The target is a DUF5678 domain-containing protein from a Nitrososphaerota archaeon.

Target sequence: MATIAIKNVDERLHRQIKALASLRGKKMGEVVNEALRLWILLTAKGASMDDWMKLEEEARNDNAVYSREESTLRASHPGEYVALANGRLLGTYDTAKKAYAEVLNAGARHGIVTRIEEKQTKVIDLGWSVMEQLSQ

Starting minibinder sequence: QSELSRALRIGIEIFEYMAEEEEDEDDKELAELFLEEAEKNLNKGDEVKVFSALQQVANTLDR

Modelled complex:
Amino acid sequence: MATIAIKNVDERLHRQIKALASLRGKKMGEVVNEALRLWILLTAKGASMDDWMKLEEEARNDNAVYSREESTLRASHPGEYVALANGRLLGTYDTAKKAYAEVLNAGARHGIVTRIEEKQTKVIDLGWSVMEQLSQ
Amino acid sequence: QSELSRALRIGIEIFEYMAEEEEDEDDKELAELFLEEAEKNLNKGDEVKVFSALQQVANTLDR
């Protein structure tokens, strides 16, 4: 019977990871995935490592497509969900569930679903900070 | 590969805890969809797809 022990470990571990993430200025999910990636690198073997390296490449390709298309998507489809897989923009959809289903239908081992956020005035904030830093 | 499977299970449980605390209902829904995908693939033993799904959970909850 391990239910209580597993639950207690998860809660304590969660708090410890949250504290470390905050101390390091990192997001919680980033820290968890970094820990898992390290464990994969320590425990993966030959053919298994090849599959992991392919996943990383696929993820980089999907992220590159998103970065390239992001500004156009924000201008044209604010509030919608975008789906990407296989190094391609699959489409935009009005619900997360539809976008998710398209990633599953693509059959890839990696995919991205995210909500397209409306444009913000970050340029104004960035320009303000840069102007202040340039003053003598 | 029971060690990696156990680590992935722990990752799923941590992200489930984080998703329960998520205040944005759209982000919570999307995270829960990817968590379901992760759990399904862990039960199938497809550890690569488990980790891929968990990367999307992290991206969603870290927004």

All structures and binding changes described here are computed predictions, not laboratory measurements.

## Variant 1: L30A

L30A shortens a leucine in the binder's second helix that rests against target Ala96 and Val113. It seems that this mutation, placed in the starting design, is unfavorable to predicted binding. The complex cannot be modelled with confidence, perhaps because alanine is too short to cover this nonpolar patch. The starting design remains the baseline.

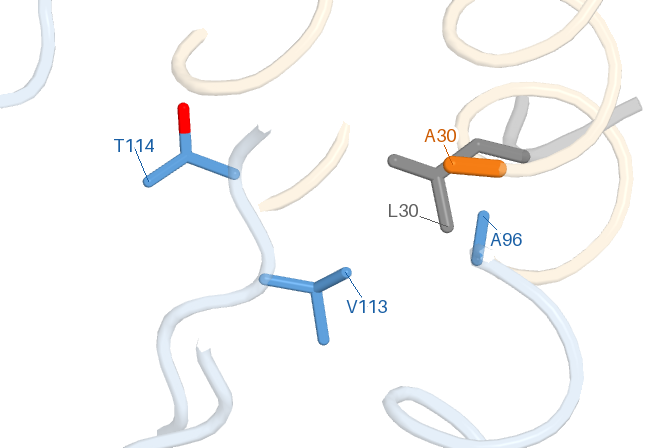
L30A near target Ala96, Val113 and Thr114, with the old side chain in gray, the new one in orange and target residues in blue. In every panel, a dashed line is a polar contact in that particular model; the discussion ignores those that don't recur across predictions.

## Variant 2: F34H + F51L

Binder Phe34, in helix 2, lies against target Tyr100 and Val113. Binder Phe51, in helix 3, sits among target Asn33, Leu36, Arg37, Ile40 and Trp52. The F34H + F51L variant shows reduced predicted binding and is dropped. No reliable binding geometry emerges, and either lost phenyl ring could be responsible.

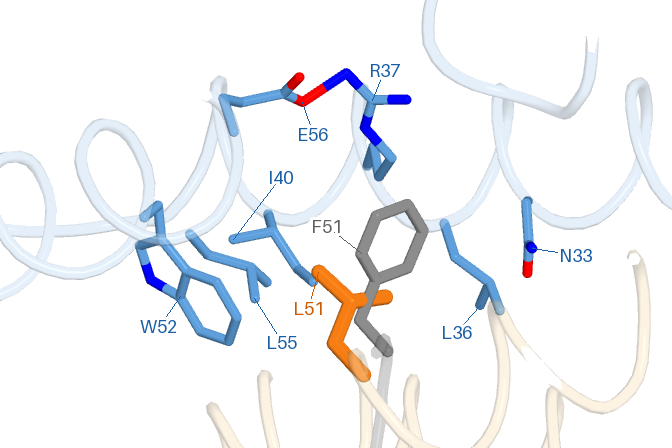
F51L among target Asn33, Leu36, Arg37, Ile40 and Trp52.

## Variant 3: F34H

F34H alone changes the binder ring that touches target Tyr100 and Val113. On a quick pass, it seems binding-neutral in the model, so the baseline keeps phenylalanine. Histidine touches the same residues, although binder Leu33 loses its backbone hydrogen bond to target Tyr100. A smaller, polar ring appears acceptable here, which points to F51L as the trouble in the previous pair.

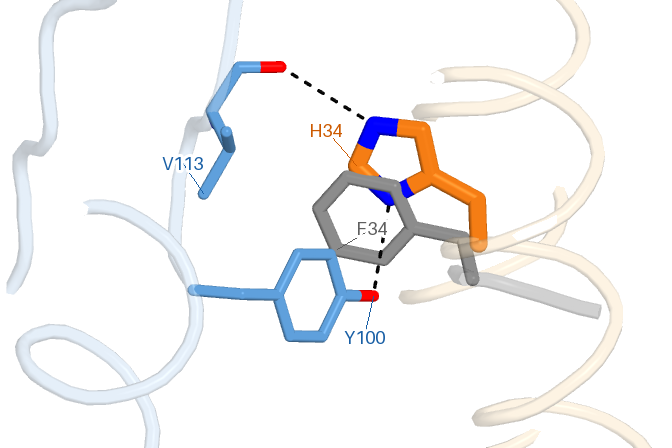
F34H beside target Tyr100 and Val113.

## Variant 4: D26E + A53N + Q55M

Binder Asp26, in helix 2, grazes target Tyr81 and Arg115. In helix 3, Ala53 has no consistent target contact, while Gln55 brushes target Asn33, Arg37, Leu55 and His110. Together, these mutations appear unfavorable to predicted binding and are not kept. The binder's placement becomes uncertain, which such marginal contacts do not explain. Asparagine suits helices less well than alanine, so A53N is one possible cause.

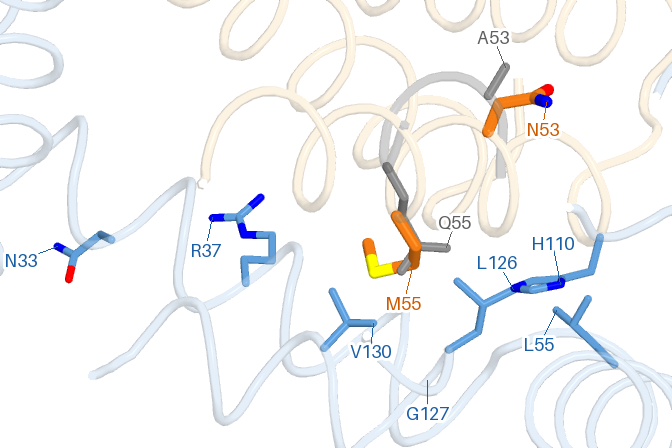
Q55M and A53N, with target residues including Asn33, Arg37, Leu55 and His110.

## Variant 5: F15V + E37F + F51S

Binder Phe15, in helix 1, covers target Gly29, Val32 and Asn33. Binder Glu37, in helix 2, leans on and hydrogen-bonds to target Tyr100, and Phe51 occupies the site around target Leu36, Ile40 and Trp52. The variant shows weaker predicted binding, and the baseline stands. There is no dependable model of the complex. Removing two large rings and a hydrogen-bonding group offers several plausible causes that cannot be separated.

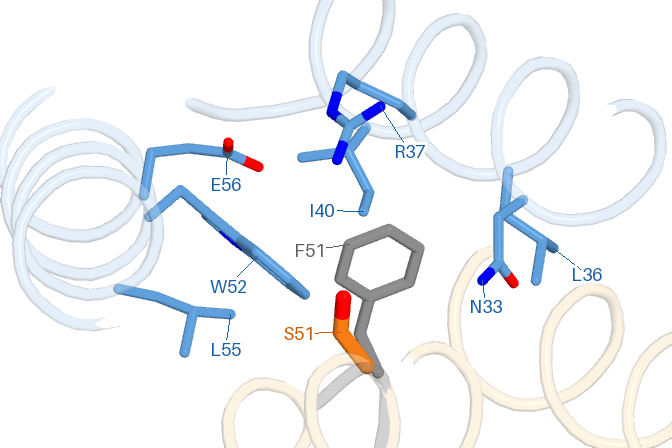
F51S laid onto the baseline's pose, near target Leu36, Arg37, Ile40 and Trp52.

## Variant 6: A7S

A7S adds a hydroxyl to a helix 1 alanine that sits against target Trp39. At first look, it seems to hurt predicted binding, so alanine stays. The model no longer places the binder convincingly. A methyl group probably suits the tryptophan better than a hydroxyl that needs a polar partner, and serine may also weaken the helix.

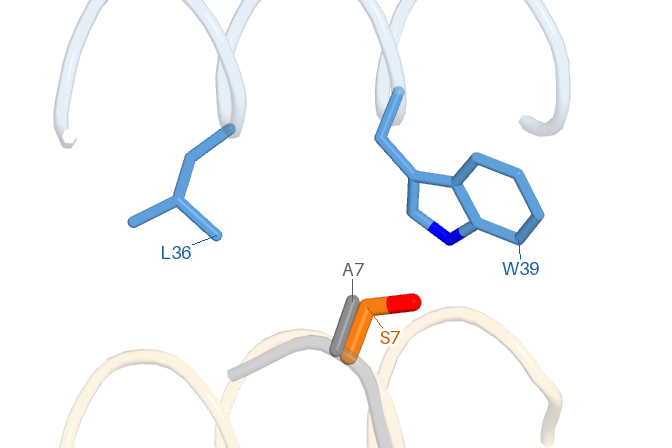
A7S next to target Leu36 and Trp39.

## Variant 7: D26E + V48I + N59R

Binder Asp26 only skims target Tyr81 and Arg115. In helix 3, Val48 contacts target Trp52, Leu55 and Arg109, while Asn59 has no lasting partner. In the baseline, this combination proves highly favorable to predicted binding, and all three mutations are carried forward.

Binder Glu26 hydrogen-bonds to target Tyr81. Ile48 keeps the valine's contacts and adds target Asp51, while Arg59 hydrogen-bonds to target Asn63 and lies along target Ile112. Each new side chain is larger and seems to reach surface that its predecessor missed, but none can be credited individually.

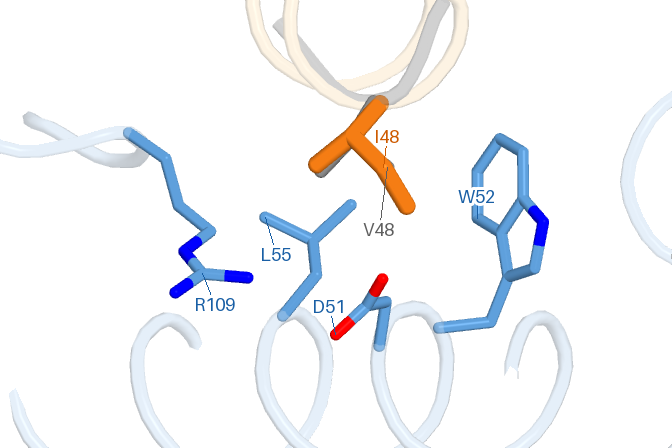
V48I among target Asp51, Trp52, Leu55 and Arg109.

## Variant 8: E13S + K49E + L54E

Binder Glu13, in helix 1, has no steady target contact in this baseline. In helix 3, Lys49 grazes target Arg109, and the backbone of Leu54 hydrogen-bonds to target Asn33. The variant shows sharply reduced predicted binding and is discarded. It yields no trustworthy complex. A backbone bond does not itself require leucine, but a charge at position 54 might disturb the binder's own packing. The other mutations could also contribute.

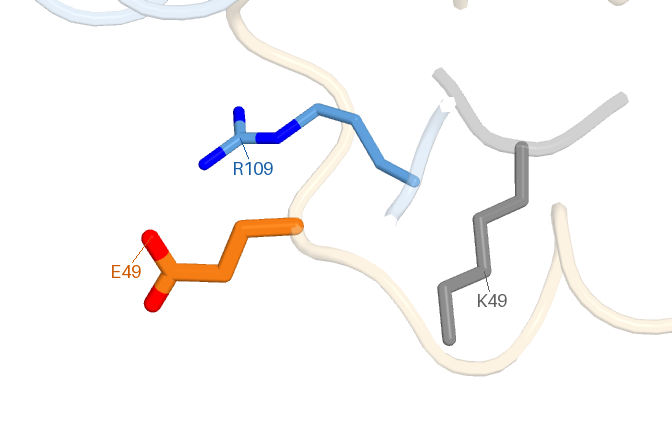
K49E laid onto the baseline's pose, beside target Arg109.

## Variant 9: F51L

F51L alone replaces the binder ring nestled among target Asn33, Leu36, Arg37, Ile40 and Trp52. A quick check suggests that it badly hurts predicted binding, and Phe51 is retained. The binding geometry becomes unreliable even though leucine is also hydrophobic. The site probably needs the size and flat face of an aromatic ring, consistent with both earlier variants that changed this position.

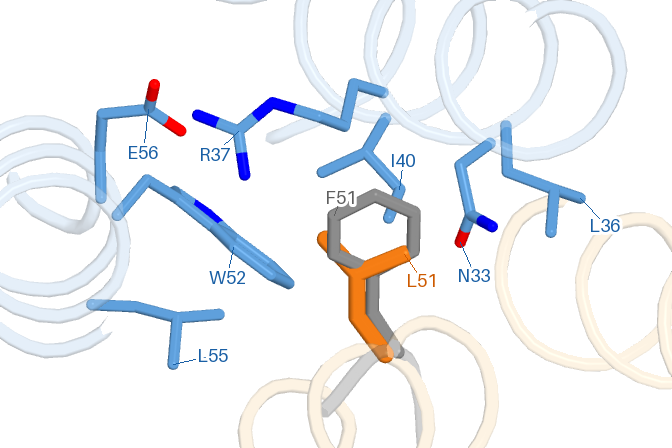
F51L surrounded by target Asn33, Leu36, Arg37, Ile40 and Trp52.

## Variant 10: E32A

E32A removes a charge from a helix 2 position with no regular target contact. It seems inconsequential for predicted binding, and the baseline is unchanged. Alanine likewise stays clear of the target, which probably explains the tolerance. A salt bridge appears elsewhere, between binder Glu20 and target Lys7, without an evident benefit.

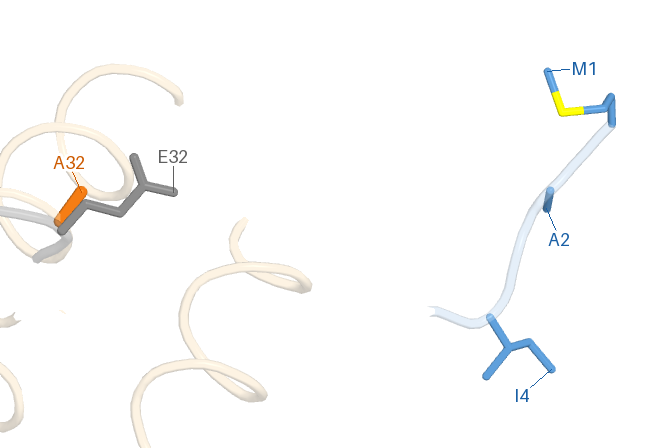
E32A, shown with target Met1, Ala2 and Ile4.

## Variant 11: F15A

F15A removes the helix 1 ring that covers target Gly29, Val32 and Asn33. The variant shows much weaker predicted binding and is set aside. The model finds no convincing arrangement of the two proteins. Glycine leaves room on the target helix for a bulky partner, and alanine likely cannot fill it. The same could apply to valine in variant 5.

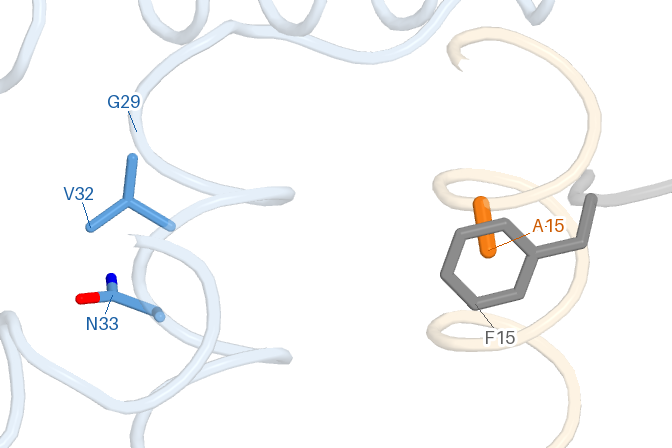
F15A opposite target Gly29, Val32 and Asn33.

## Variant 12: F51Q + R63Y

Binder Phe51 fills the site lined by target Leu36, Ile40 and Trp52. Arg63, at the binder's C-terminus, forms a salt bridge with target Glu117 but also lies near the like-charged target Arg115. On a quick pass, the pair seems very damaging to predicted binding, and neither mutation is kept. No credible complex results. A polar glutamine in place of the ring is a likely cause, given F51L, though losing the salt bridge may matter too.

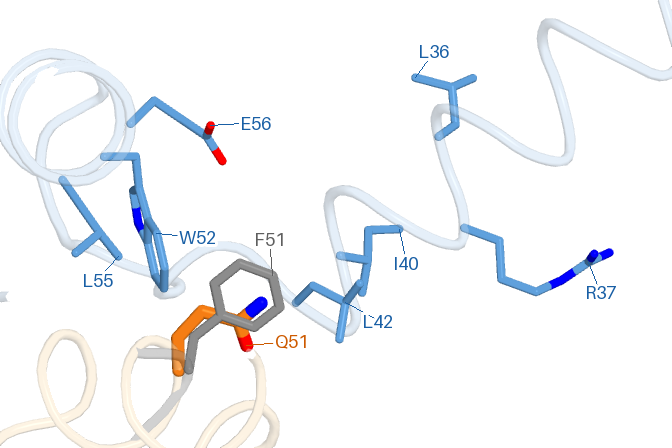
F51Q near target Leu36, Arg37, Ile40 and Trp52.

## Variant 13: I48N

I48N puts an amide where binder Ile48 meets target Asp51, Trp52, Leu55 and Arg109. In the baseline, it appears strongly unfavorable to predicted binding, so isoleucine stays. The binder's position is no longer well defined. Both valine and isoleucine support a modelled interface, suggesting that the target's tryptophan and leucine need a nonpolar partner here.

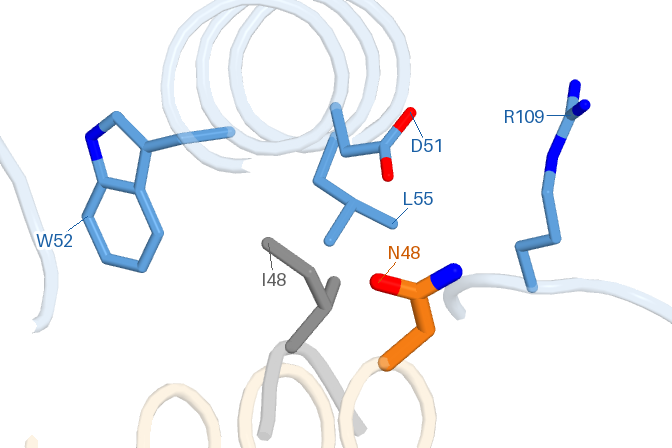
I48N facing target Asp51, Trp52, Leu55 and Arg109.

## Variant 14: L35I + A58L + R63Y

Binder Leu35, in helix 2, makes no consistent target contact. Ala58, in helix 3, sits against target Gly29, and Arg63 pairs with target Glu117 near target Arg115. The variant shows greatly reduced predicted binding and is not adopted. The complex again cannot be placed reliably. Leucine may be too bulky for the close approach to the glycine, but R63Y occurs in both this loss and variant 12, so the cause remains open.

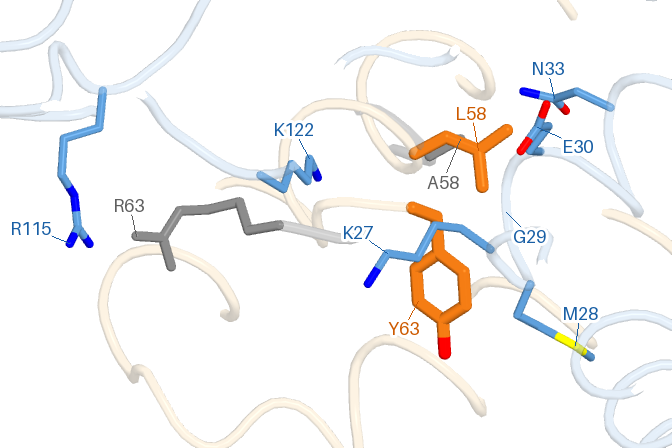
R63Y and A58L laid onto the baseline's pose, with target residues including Lys27, Gly29, Glu30 and Arg115.

## Variant 15: F34H

F34H returns, this time in the baseline containing Glu26, Ile48 and Arg59, where binder Phe34 contacts target Tyr100 and Val113. At first look, it seems to help predicted binding, and it joins the baseline.

Histidine preserves the ring packing and adds a hydrogen bond to the backbone of target Val113, which phenylalanine cannot make. Binder Leu30 and Arg59 gain contact with target Thr114, while Leu30 leaves target Ala96 and Glu26 loses its bond to target Tyr81. The histidine's backbone bond is absent in variant 3, so the benefit may depend on how the surrounding residues position the ring.

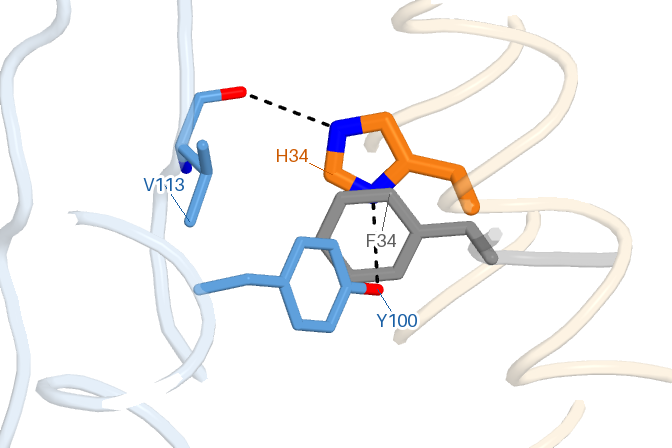
F34H alongside target Tyr100 and Val113.

## Variant 16: Q55M

Binder Gln55 makes only glancing contact with target Asn33, Arg37, Glu56, Ala59 and His110. On its own, Q55M appears favorable to predicted binding and is carried forward. Methionine settles against target Leu55 and Ala59, and its flexible, nonpolar side chain probably suits them better than an amide does. With D26E and Q55M now each part of an improvement, A53N looks more suspect in variant 4, although the backgrounds differ.

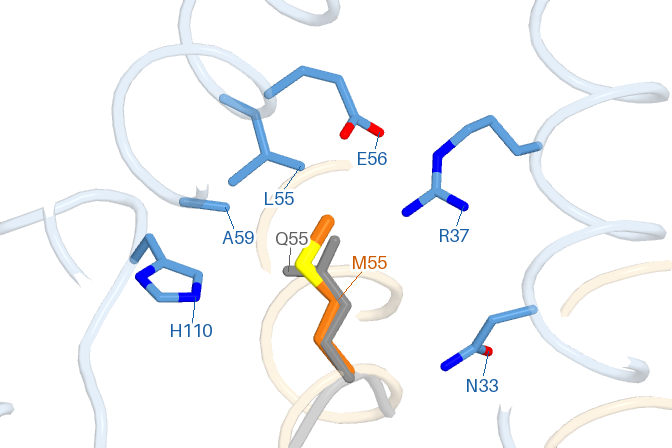
Q55M among target residues including Leu55, Glu56, Ala59 and His110.

## Variant 17: S5A + Q56E

Binder Ser5, in helix 1, has no stable target contact. Binder Gln56, in helix 3, hydrogen-bonds to target His110 and the backbone of target Gly111, and rests on target Ile112. The S5A + Q56E variant shows improved predicted binding and becomes the baseline.

Binder Glu56 stays on target Ile112 but trades the earlier hydrogen bonds for one to the backbone of target Val113. A carboxylate is a good acceptor for a backbone NH. Ala5 remains away from the target and may stabilize its helix, so either mutation could account for the gain.

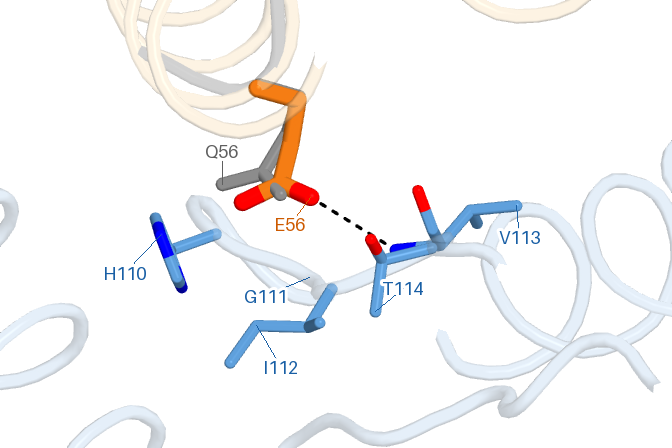
Q56E beside target His110, Gly111, Ile112 and Val113.

## What the predictions favor

The best design carries S5A + D26E + F34H + V48I + Q55M + Q56E + N59R. Its interface is confidently modelled, and its predicted binding is far better than that of the starting design.

Final sequence: QSELARALRIGIEIFEYMAEEEEDEEDKELAELHLEEAEKNLNKGDEIKVFSALMEVARTLDR

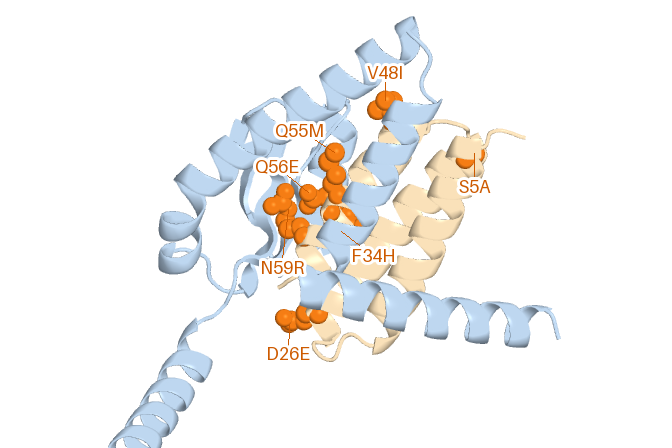
The final complex, with the target in pale blue, the binder in pale orange and side chains that differ from the start as orange spheres.

The predictions favor well-fitted hydrophobic side chains against the target's helices. Binder Phe51 belongs among target Leu36, Ile40 and Trp52, and Phe15 over target Gly29 and Val32. Binder position 48 suits a branched nonpolar residue beside target Trp52, position 55 a methionine against target Leu55 and Ala59, and position 7 an alanine against target Trp39. Binder Leu30, which ends up against target Tyr81 and Thr114, is also worth keeping.

Around the target strand from Ile112 to Arg115, the models favor side chains that both pack and hydrogen-bond. Binder His34 and Glu56 bond to the backbone of target Val113, and Arg59 lies along the strand while bonding to target Asn63. In the final model, binder Asp24, Glu26 and Asp27 also form salt bridges with target Arg115, and binder Arg63 forms one with target Glu117. Of these polar residues, only His34 has its benefit isolated, and only in the later background.

The predictions argue against shrinking binder positions 15, 30 or 51, and against polar replacements at 7 or 48. More tentatively, since these changes occur only in combinations, they discourage asparagine at 53, a charge at 54, bulk at 58 and tyrosine at 63.